Q: The target is a DUF4258 domain-containing protein from Thermofilum adornatum: MGYKIRLTKHAMERMALRAISLSELELALSGDPSYRDKTGAEIYVKKLKDYSLIVIVNKIDDILKVITVYKARKVDKLIRNKLRKGLWEKLK

The starting antibody Fv, with heavy (HC) and light (LC) chains each numbered sequentially, is: VH: EVQLQQSGPELVKPGASVKMSCKASGYTFTDYTMHWVKQKPGQGLEWIGYIFAELDLVKYNEKFKGKATLTSDKSSSTAYMELSSLASEDSAVYYCARTDVRSGPDYWGQGTLVTVSA VL: NIMMTQSPSSLAVSAGEKVTMSCKSSQSLLYDDEGITYLAWYQQKPGQSPKLLIYWASKRASGVPDRFTGSGSGTDFTLTISSVQAEDLAVYYCHQADEDNTFGGGTKLEIK

Predicted starting complex, target first:
Amino acid sequence: MGYKIRLTKHAMERMALRAISLSELELALSGDPSYRDKTGAEIYVKKLKDYSLIVIVNKIDDILKVITVYKARKVDKLIRNKLRKGLWEKLK
Amino acid sequence: EVQLQQSGPELVKPGASVKMSCKASGYTFTDYTMHWVKQKPGQGLEWIGYIFAELDLVKYNEKFKGKATLTSDKSSSTAYMELSSLASEDSAVYYCARTDVRSGPDYWGQGTLVTVSA
Amino acid sequence: NIMMTQSPSSLAVSAGEKVTMSCKSSQSLLYDDEGITYLAWYQQKPGQSPKLLIYWASKRASGVPDRFTGSGSGTDFTLTISSVQAEDLAVYYCHQADEDNTFGGGTKLEIK
Repeated sequence: MGYKIRLTKHAMERMALRAISLSELELALSGDPSYRDKTGAEIYVKKLKDYSLIVIVNKIDDILKVITVYKARKVDKLIRNKLRKGLWEKLK
Repeated sequence: EVQLQQSGPELVKPGASVKMSCKASGYTFTDYTMHWVKQKPGQGLEWIGYIFAELDLVKYNEKFKGKATLTSDKSSSTAYMELSSLASEDSAVYYCARTDVRSGPDYWGQGTLVTVSA
Repeated sequence: NIMMTQSPSSLAVSAGEKVTMSCKSSQSLLYDDEGITYLAWYQQKPGQSPKLLIYWASKRASGVPDRFTGSGSGTDFTLTISSVQAEDLAVYYCHQADEDNTFGGGTKLEIK
């Protein structure tokens, strides 16, 4: 992976508020994105023991610009609702 | 085991400054956010601010901007708070507390008592 | 800032009685796609540091007895102690971490 990770100020504040470490963030971004939203941002989902991390990214050349990150307790329900409402589309 | 060991009590004069410490052990200091909380005798808890050392990010309750300064030393896993221009209303116990959102803010230091007297 | 209002400010009950205390936020705490409400309850016994009881509005922290139950959503939250024990003598604080951090004023529980 040749991508550089860049955090927005908003993403950094969410990480601090939610105690999301850089190592957790990097783990979530080490895979492939699973969904895309209406703006074209790619969505990474990483299932962990007690919650999942949702990372929303704009990919610009070799940079992954992290727009926001949050925790989801019931990630399957979240995904199902996003897909049903047409807010997210699944990537292959 | 996670432990937060705070520095000992301080007796200070009005107008002075004090710097207290919170030494963390039993976890990776930079992976978690450290909060500071004030409690005046017989009163409730008041959030001062946090520091996230991994990102060099500090956020303050607006009431404490200019009063409190939060810093950390990653090499010693220690968070610091400095209080300036001390007055009688600054007499309180000050806690540090680690936040892990998976279980909520769950580890608190024992508190540092600051007494401001003439 | 989100204000947190607790009631009552104090109460006294006999051991074995059920206790309910209220925490209200000045605006809806974020209840969205996350499925997480960042509302916590803390217990502070005399002379001690606060201890986490409940997180995510309703989840008991490790080692917290089953008699402690958190409930509520939106702006209205409740801590219930189903059968109060002598060791439950404490001040109880609610806390929100939705956008920033705010504690309620506390509810002091005394045992008759």

A: Every structure and binding outcome here is computed rather than measured.

Q: The first candidate has HC V101K and R102Y. HC Val101 grazes target Arg18, Ala19 and Lys71, and HC Arg102 grazes Asp50, Tyr51 and Lys71. Beneficial, detrimental or neutral?

A: Strongly beneficial, as predicted. HC Lys101 forms a salt bridge with target Glu24 and hydrogen bonds with Ala19 and Lys71. HC Tyr102 lies against target Asp50 and Tyr51, hydrogen-bonding to the aspartate. Anchoring this loose loop probably explains the gain, and both substitutions enter the incumbent.

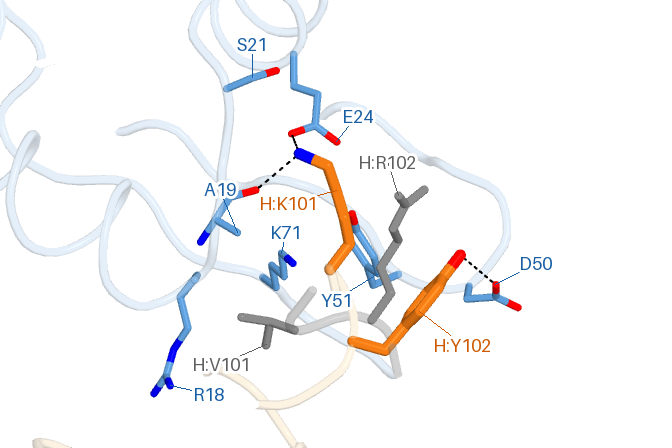
HC V101K and R102Y, old side chains gray and new orange, with target residues including Ala19, Glu24, Asp50 and Tyr51 in blue. These views use one predicted model apiece and draw its polar contacts as dashes; the description keeps to bonds found in a majority of the models.

Q: HC Phe52 rests on target Met15 and Ala16, and LC Tyr38 on Arg18. Do HC F52M and LC Y38F affect binding at all?

A: Yes, they weaken predicted binding. LC Phe38 still meets target Arg18, but HC Met52 loses Met15, which may need a broad ring against it.

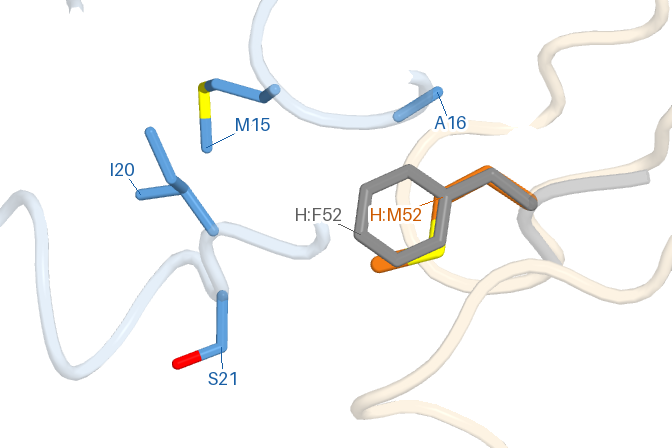
HC F52M beside target Met15 and Ala16.

Q: HC F52H replaces that same ring, while HC Y102F alters the tyrosine on target Asp50 and Tyr51. Better or worse?

A: Worse, in the model. HC His52 loses target Met15, and HC Phe102 loses the Asp50 hydrogen bond and most packing. Histidine may be too small and polar for this patch.

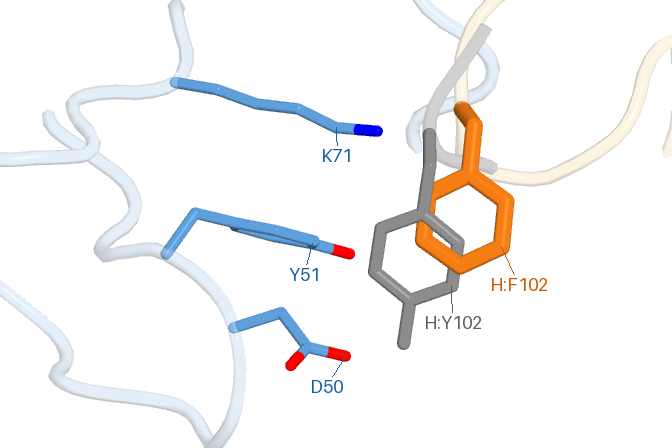
HC Y102F with target Asp50, Tyr51 and Lys71.

Q: HC Asp31 touches target Ser21, while LC Asp33 meets Tyr70 and Leu78 and pairs with Lys82. Does HC D31S with LC D33T retain, exceed or fall short of the incumbent's binding?

A: It is predicted to retain it, and the incumbent stays. Both new residues only skim the target, suggesting that the old contacts, salt bridge included, contribute little.

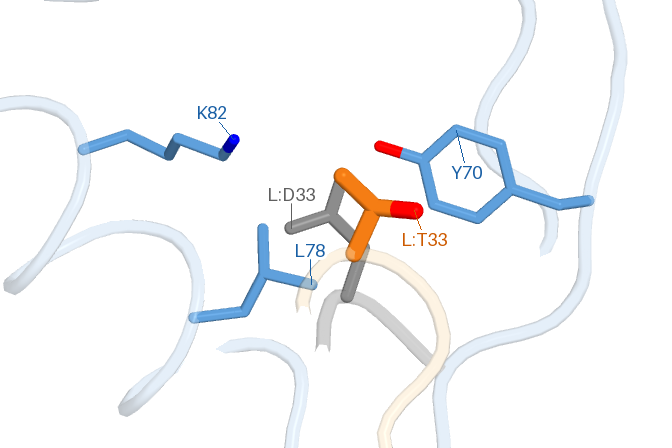
LC D33T near target Tyr70, Leu78 and Lys82.

Q: HC Tyr50 covers target Ala16 and Leu17. LC Glu34 pairs with target Arg14 and Arg18, touches Tyr70 and Lys71, and shares a backbone hydrogen bond with Arg73. What would you expect from HC Y50K with LC E34G?

A: Expect much weaker binding. The complex cannot be placed reliably, so contacts offer no explanation. Lost aromatic packing and a floppier loop are both plausible.

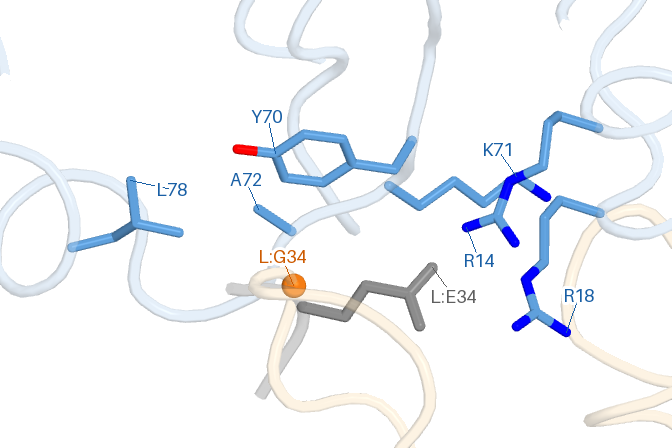
LC E34G with target Arg14, Arg18, Tyr70 and Lys71.

Q: Imagine the incumbent with only HC Y50I and L57R, replacing that tyrosine and a leucine on target Glu13. How does affinity compare?

A: Modelled affinity is lower. HC Arg57 shifts to target Lys9 and Met12, while HC Ile50 hardly reaches Ala16 and Leu17. Hydrophobicity without reach may be insufficient there.

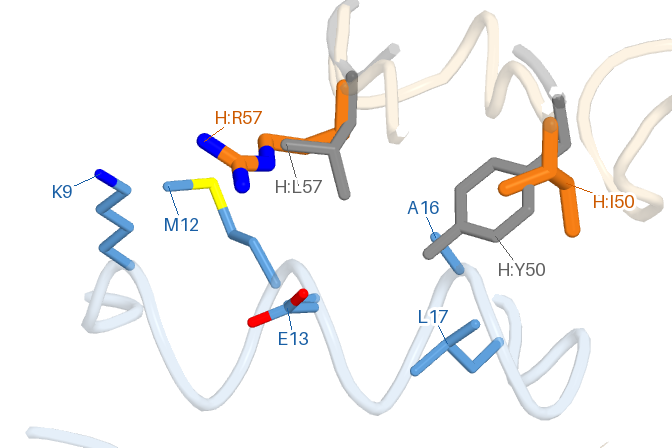
HC L57R and Y50I with target Lys9, Met12, Glu13, Ala16 and Leu17.

Q: HC Tyr102 hydrogen-bonds to target Asp50, and the LC Asp98 backbone to Arg18. Which label fits HC Y102F with LC D98S: beneficial, detrimental or neutral?

A: Neutral by prediction, so neither is kept. HC Phe102 stays against target Asp50 and Tyr51, LC Ser98 preserves the backbone bond, and LC Glu99 gains a salt bridge to Arg14. The hydroxyl looks dispensable, which casts suspicion on HC F52H in the earlier pairing.

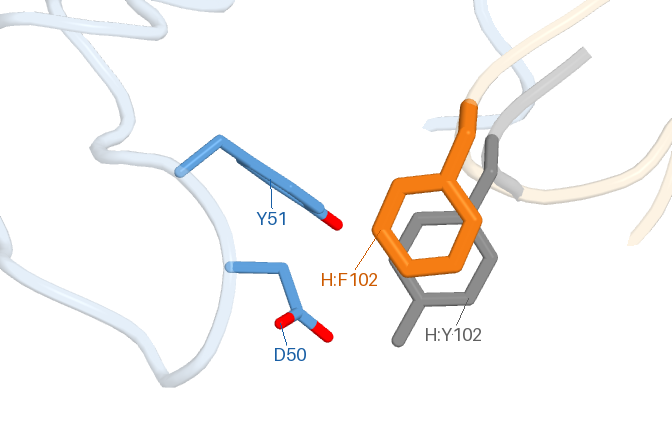
HC Y102F beside target Asp50 and Tyr51.

Q: HC Leu55 nestles among target Leu7, Met12, Met15 and Leu22, and the LC Ala97 backbone bonds to Arg18. Do HC L55G and LC A97F change anything?

A: Yes, computed binding weakens greatly. LC Phe97 keeps the backbone bond, but HC Gly55 makes no lasting contact. Emptying that hydrophobic patch is the likely cost.

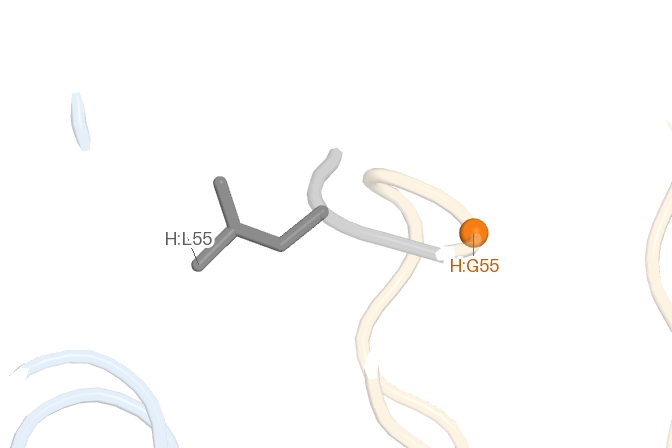
HC L55G, with the old binder laid onto the new pose and no target residue close enough to draw.

Q: HC Lys101 engages target Ala19, Glu24 and Lys71, while LC Tyr31 has no consistent partner. Is binding better or worse after HC K101Q and LC Y31D?

A: Worse, the prediction says. HC Gln101 keeps only its backbone bond to target Lys71, and LC Asp31 also finds no partner. A positive charge facing target Glu24 probably matters.

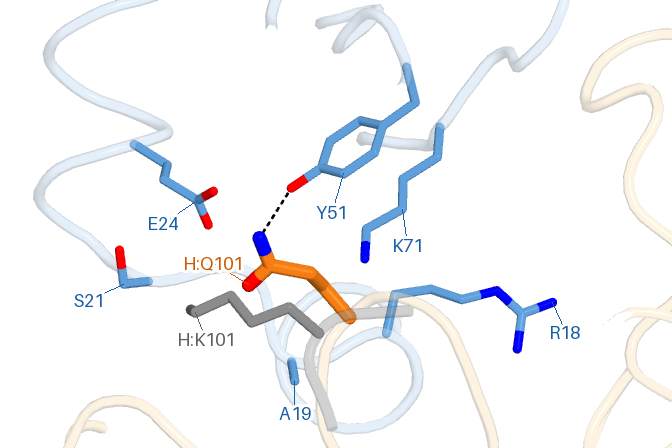
HC K101Q with target Ala19, Glu24 and Lys71.

Q: HC Leu55 fills the hydrophobic patch, and LC Ile36 leans on target Lys71 and Arg73. Does HC L55Y with LC I36V match, exceed or fall short of the incumbent?

A: It falls far short in predicted binding. HC Tyr55 keeps target Leu7 and Met12 but loses Met15 and Leu22, and LC Val36 loses Lys71. A flat ring may fit the patch poorly, though the shorter valine could also contribute.

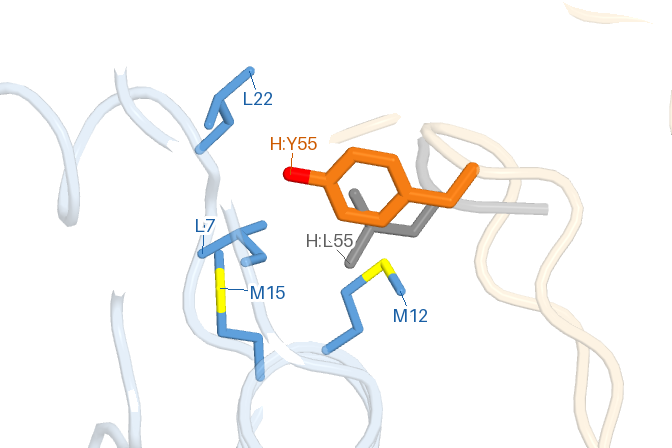
HC L55Y among target Leu7, Met12, Met15 and Leu22.

Q: HC Asp31 touches target Ser21, and LC Glu34 pairs with Arg14 and Arg18 beside Tyr70. What should I expect from HC D31E with LC E34V?

A: Expect stronger binding, making this the incumbent. HC Glu31 adds a hydrogen bond to target Ser23. LC Val34 gives up the salt bridges but sits against target Tyr70, Ala72 and Leu78, keeping the Arg73 backbone bond. Longer reach, nonpolar packing or both may be responsible.

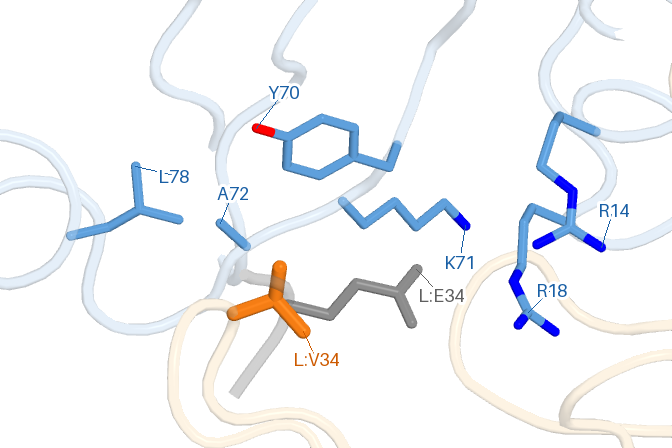
LC E34V with target Arg14, Arg18, Tyr70, Ala72 and Leu78.

Q: HC Phe52 lies on target Met15 and Ala16, and LC Asp33 now just brushes Leu78 and Lys82. With HC F52Y and LC D33L as the only differences, how does affinity compare?

A: Predicted affinity is much lower. Yet HC Tyr52 keeps its packing and adds a hydrogen bond to the target Ile20 backbone, while LC Leu33 meets Lys82. These contacts don't explain the drop.

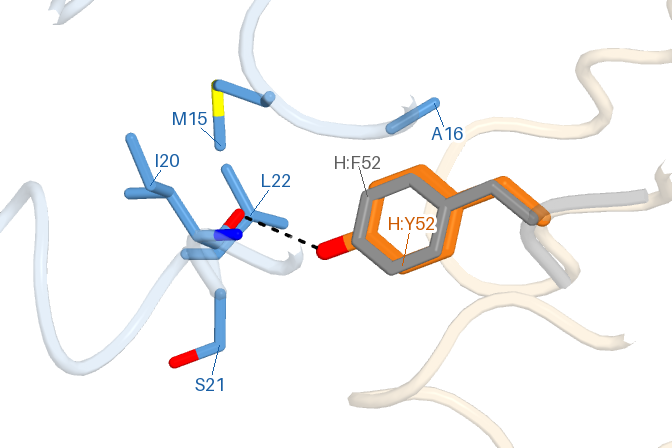
HC F52Y near target Met15, Ala16 and Ile20.

Q: HC Y50N replaces the ring on target Ala16 and Leu17, and LC D33A trims that loosely engaged aspartate. Beneficial, detrimental or neutral?

A: Severely detrimental in the model. Neither new residue holds a contact, and HC Lys101 loses its bond to target Ala19. Since an earlier candidate tolerates LC D33T, the missing tyrosine seems the likelier cause.

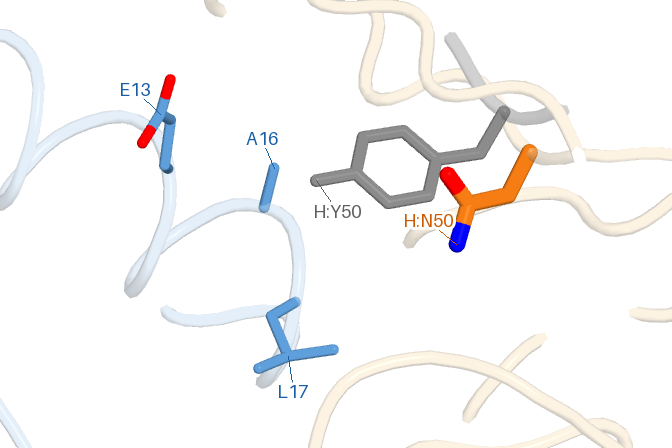
HC Y50N with target Glu13, Ala16 and Leu17.

Q: HC Glu54 touches target Ser21 and hydrogen-bonds to the Leu22 backbone, while LC Glu99 skims Arg14 and Leu17. Do HC E54W and LC E99I make any difference?

A: Yes, predicted binding weakens. LC Ile99 stays peripheral. HC Trp54 covers target Met15, Ser21 and Leu22 without the hydrogen bond, and HC Leu55 loses Leu7, Met15 and Leu22. The bulky ring apparently crowds out its neighbor.

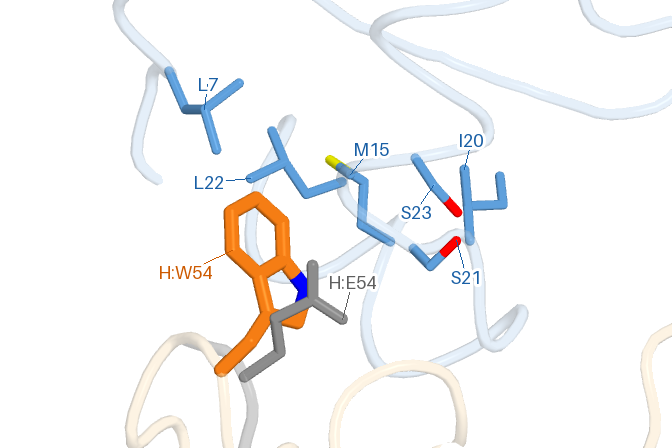
HC E54W with target Leu7, Met15, Ser21 and Leu22.

Q: HC F52L and LC Y38N remove the rings on target Met15 and Arg18, respectively. Better or worse?

A: Far worse, by prediction. HC Leu52 keeps only target Ala16, and LC Asn38 disengages. Both sites probably benefit from a ring's broad surface.

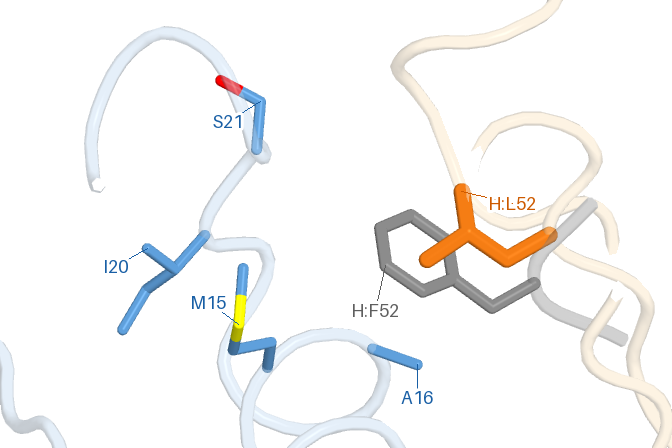
HC F52L beside target Met15 and Ala16.

Q: HC Asp100 grazes target Ala19, and LC Tyr38 rests on Arg18. Does HC D100T with LC Y38I retain, exceed or fall short of the incumbent's binding?

A: Computed binding falls far short. HC Thr100 and LC Ile38 keep those same partners, but HC Lys101 loses its bond to target Ala19. The aspartate might support the loop's shape, though the cause is unclear.

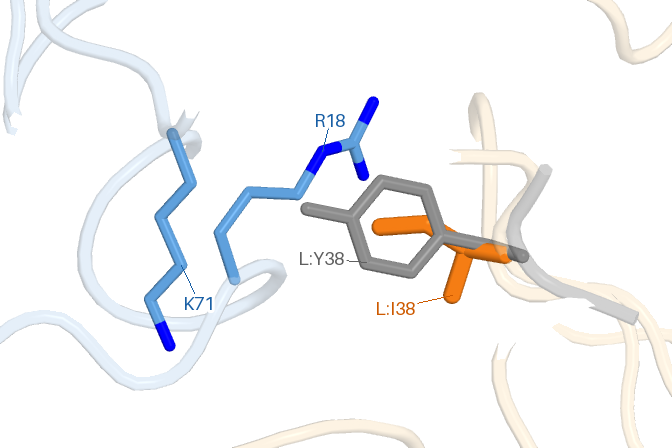
LC Y38I with target Arg18 and Lys71.

Q: HC Thr99 sits against target Ala19, and LC Asp100 brushes Leu17. What would you expect of HC T99Q with LC D100L?

A: Expect stronger binding, so both join the incumbent. HC Gln99 keeps target Ala19 and hydrogen-bonds to the Leu17 backbone, while HC Lys59 gains a salt bridge to Glu13. LC Leu100 remains marginal. Glutamine's reach plausibly helps, but its effect isn't isolated.

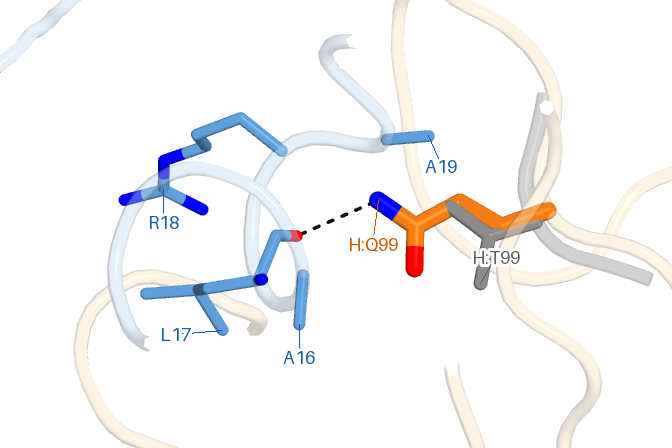
HC T99Q with target Leu17 and Ala19.

Q: Which design comes out best overall?

A: The one carrying HC D31E, T99Q, V101K and R102Y with LC E34V and D100L. Its interface is confidently modelled, and it is predicted to bind far better than the start: VH: EVQLQQSGPELVKPGASVKMSCKASGYTFTEYTMHWVKQKPGQGLEWIGYIFAELDLVKYNEKFKGKATLTSDKSSSTAYMELSSLASEDSAVYYCARQDKYSGPDYWGQGTLVTVSA VL: NIMMTQSPSSLAVSAGEKVTMSCKSSQSLLYDDVGITYLAWYQQKPGQSPKLLIYWASKRASGVPDRFTGSGSGTDFTLTISSVQAEDLAVYYCHQADELNTFGGGTKLEIK

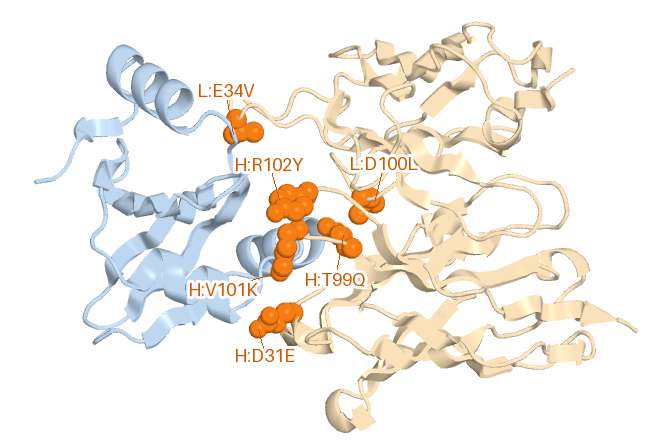
The final complex, target pale blue and binder pale orange, with side chains that differ from the start as orange spheres.

Q: What does this target want from a binder?

A: Substitutions come in pairs here, so individual preferences are inferences. The predictions favor closely fitted packing around the target helix spanning Met12 to Arg18: tyrosine at HC 50, phenylalanine at HC 52, leucine at HC 55 and tyrosine at LC 38.

Around that core, they favor lysine at HC 101 facing target Glu24, an aromatic at HC 102 against Asp50 and Tyr51, and a compact nonpolar residue at LC 34 near Ala72 and Leu78. Long polar side chains at HC 31, 54 and 99 supply hydrogen bonds.

They disfavor replacing the core rings, removing or enlarging the HC Leu55 side chain, adding bulk beside it, and neutralizing HC Lys101.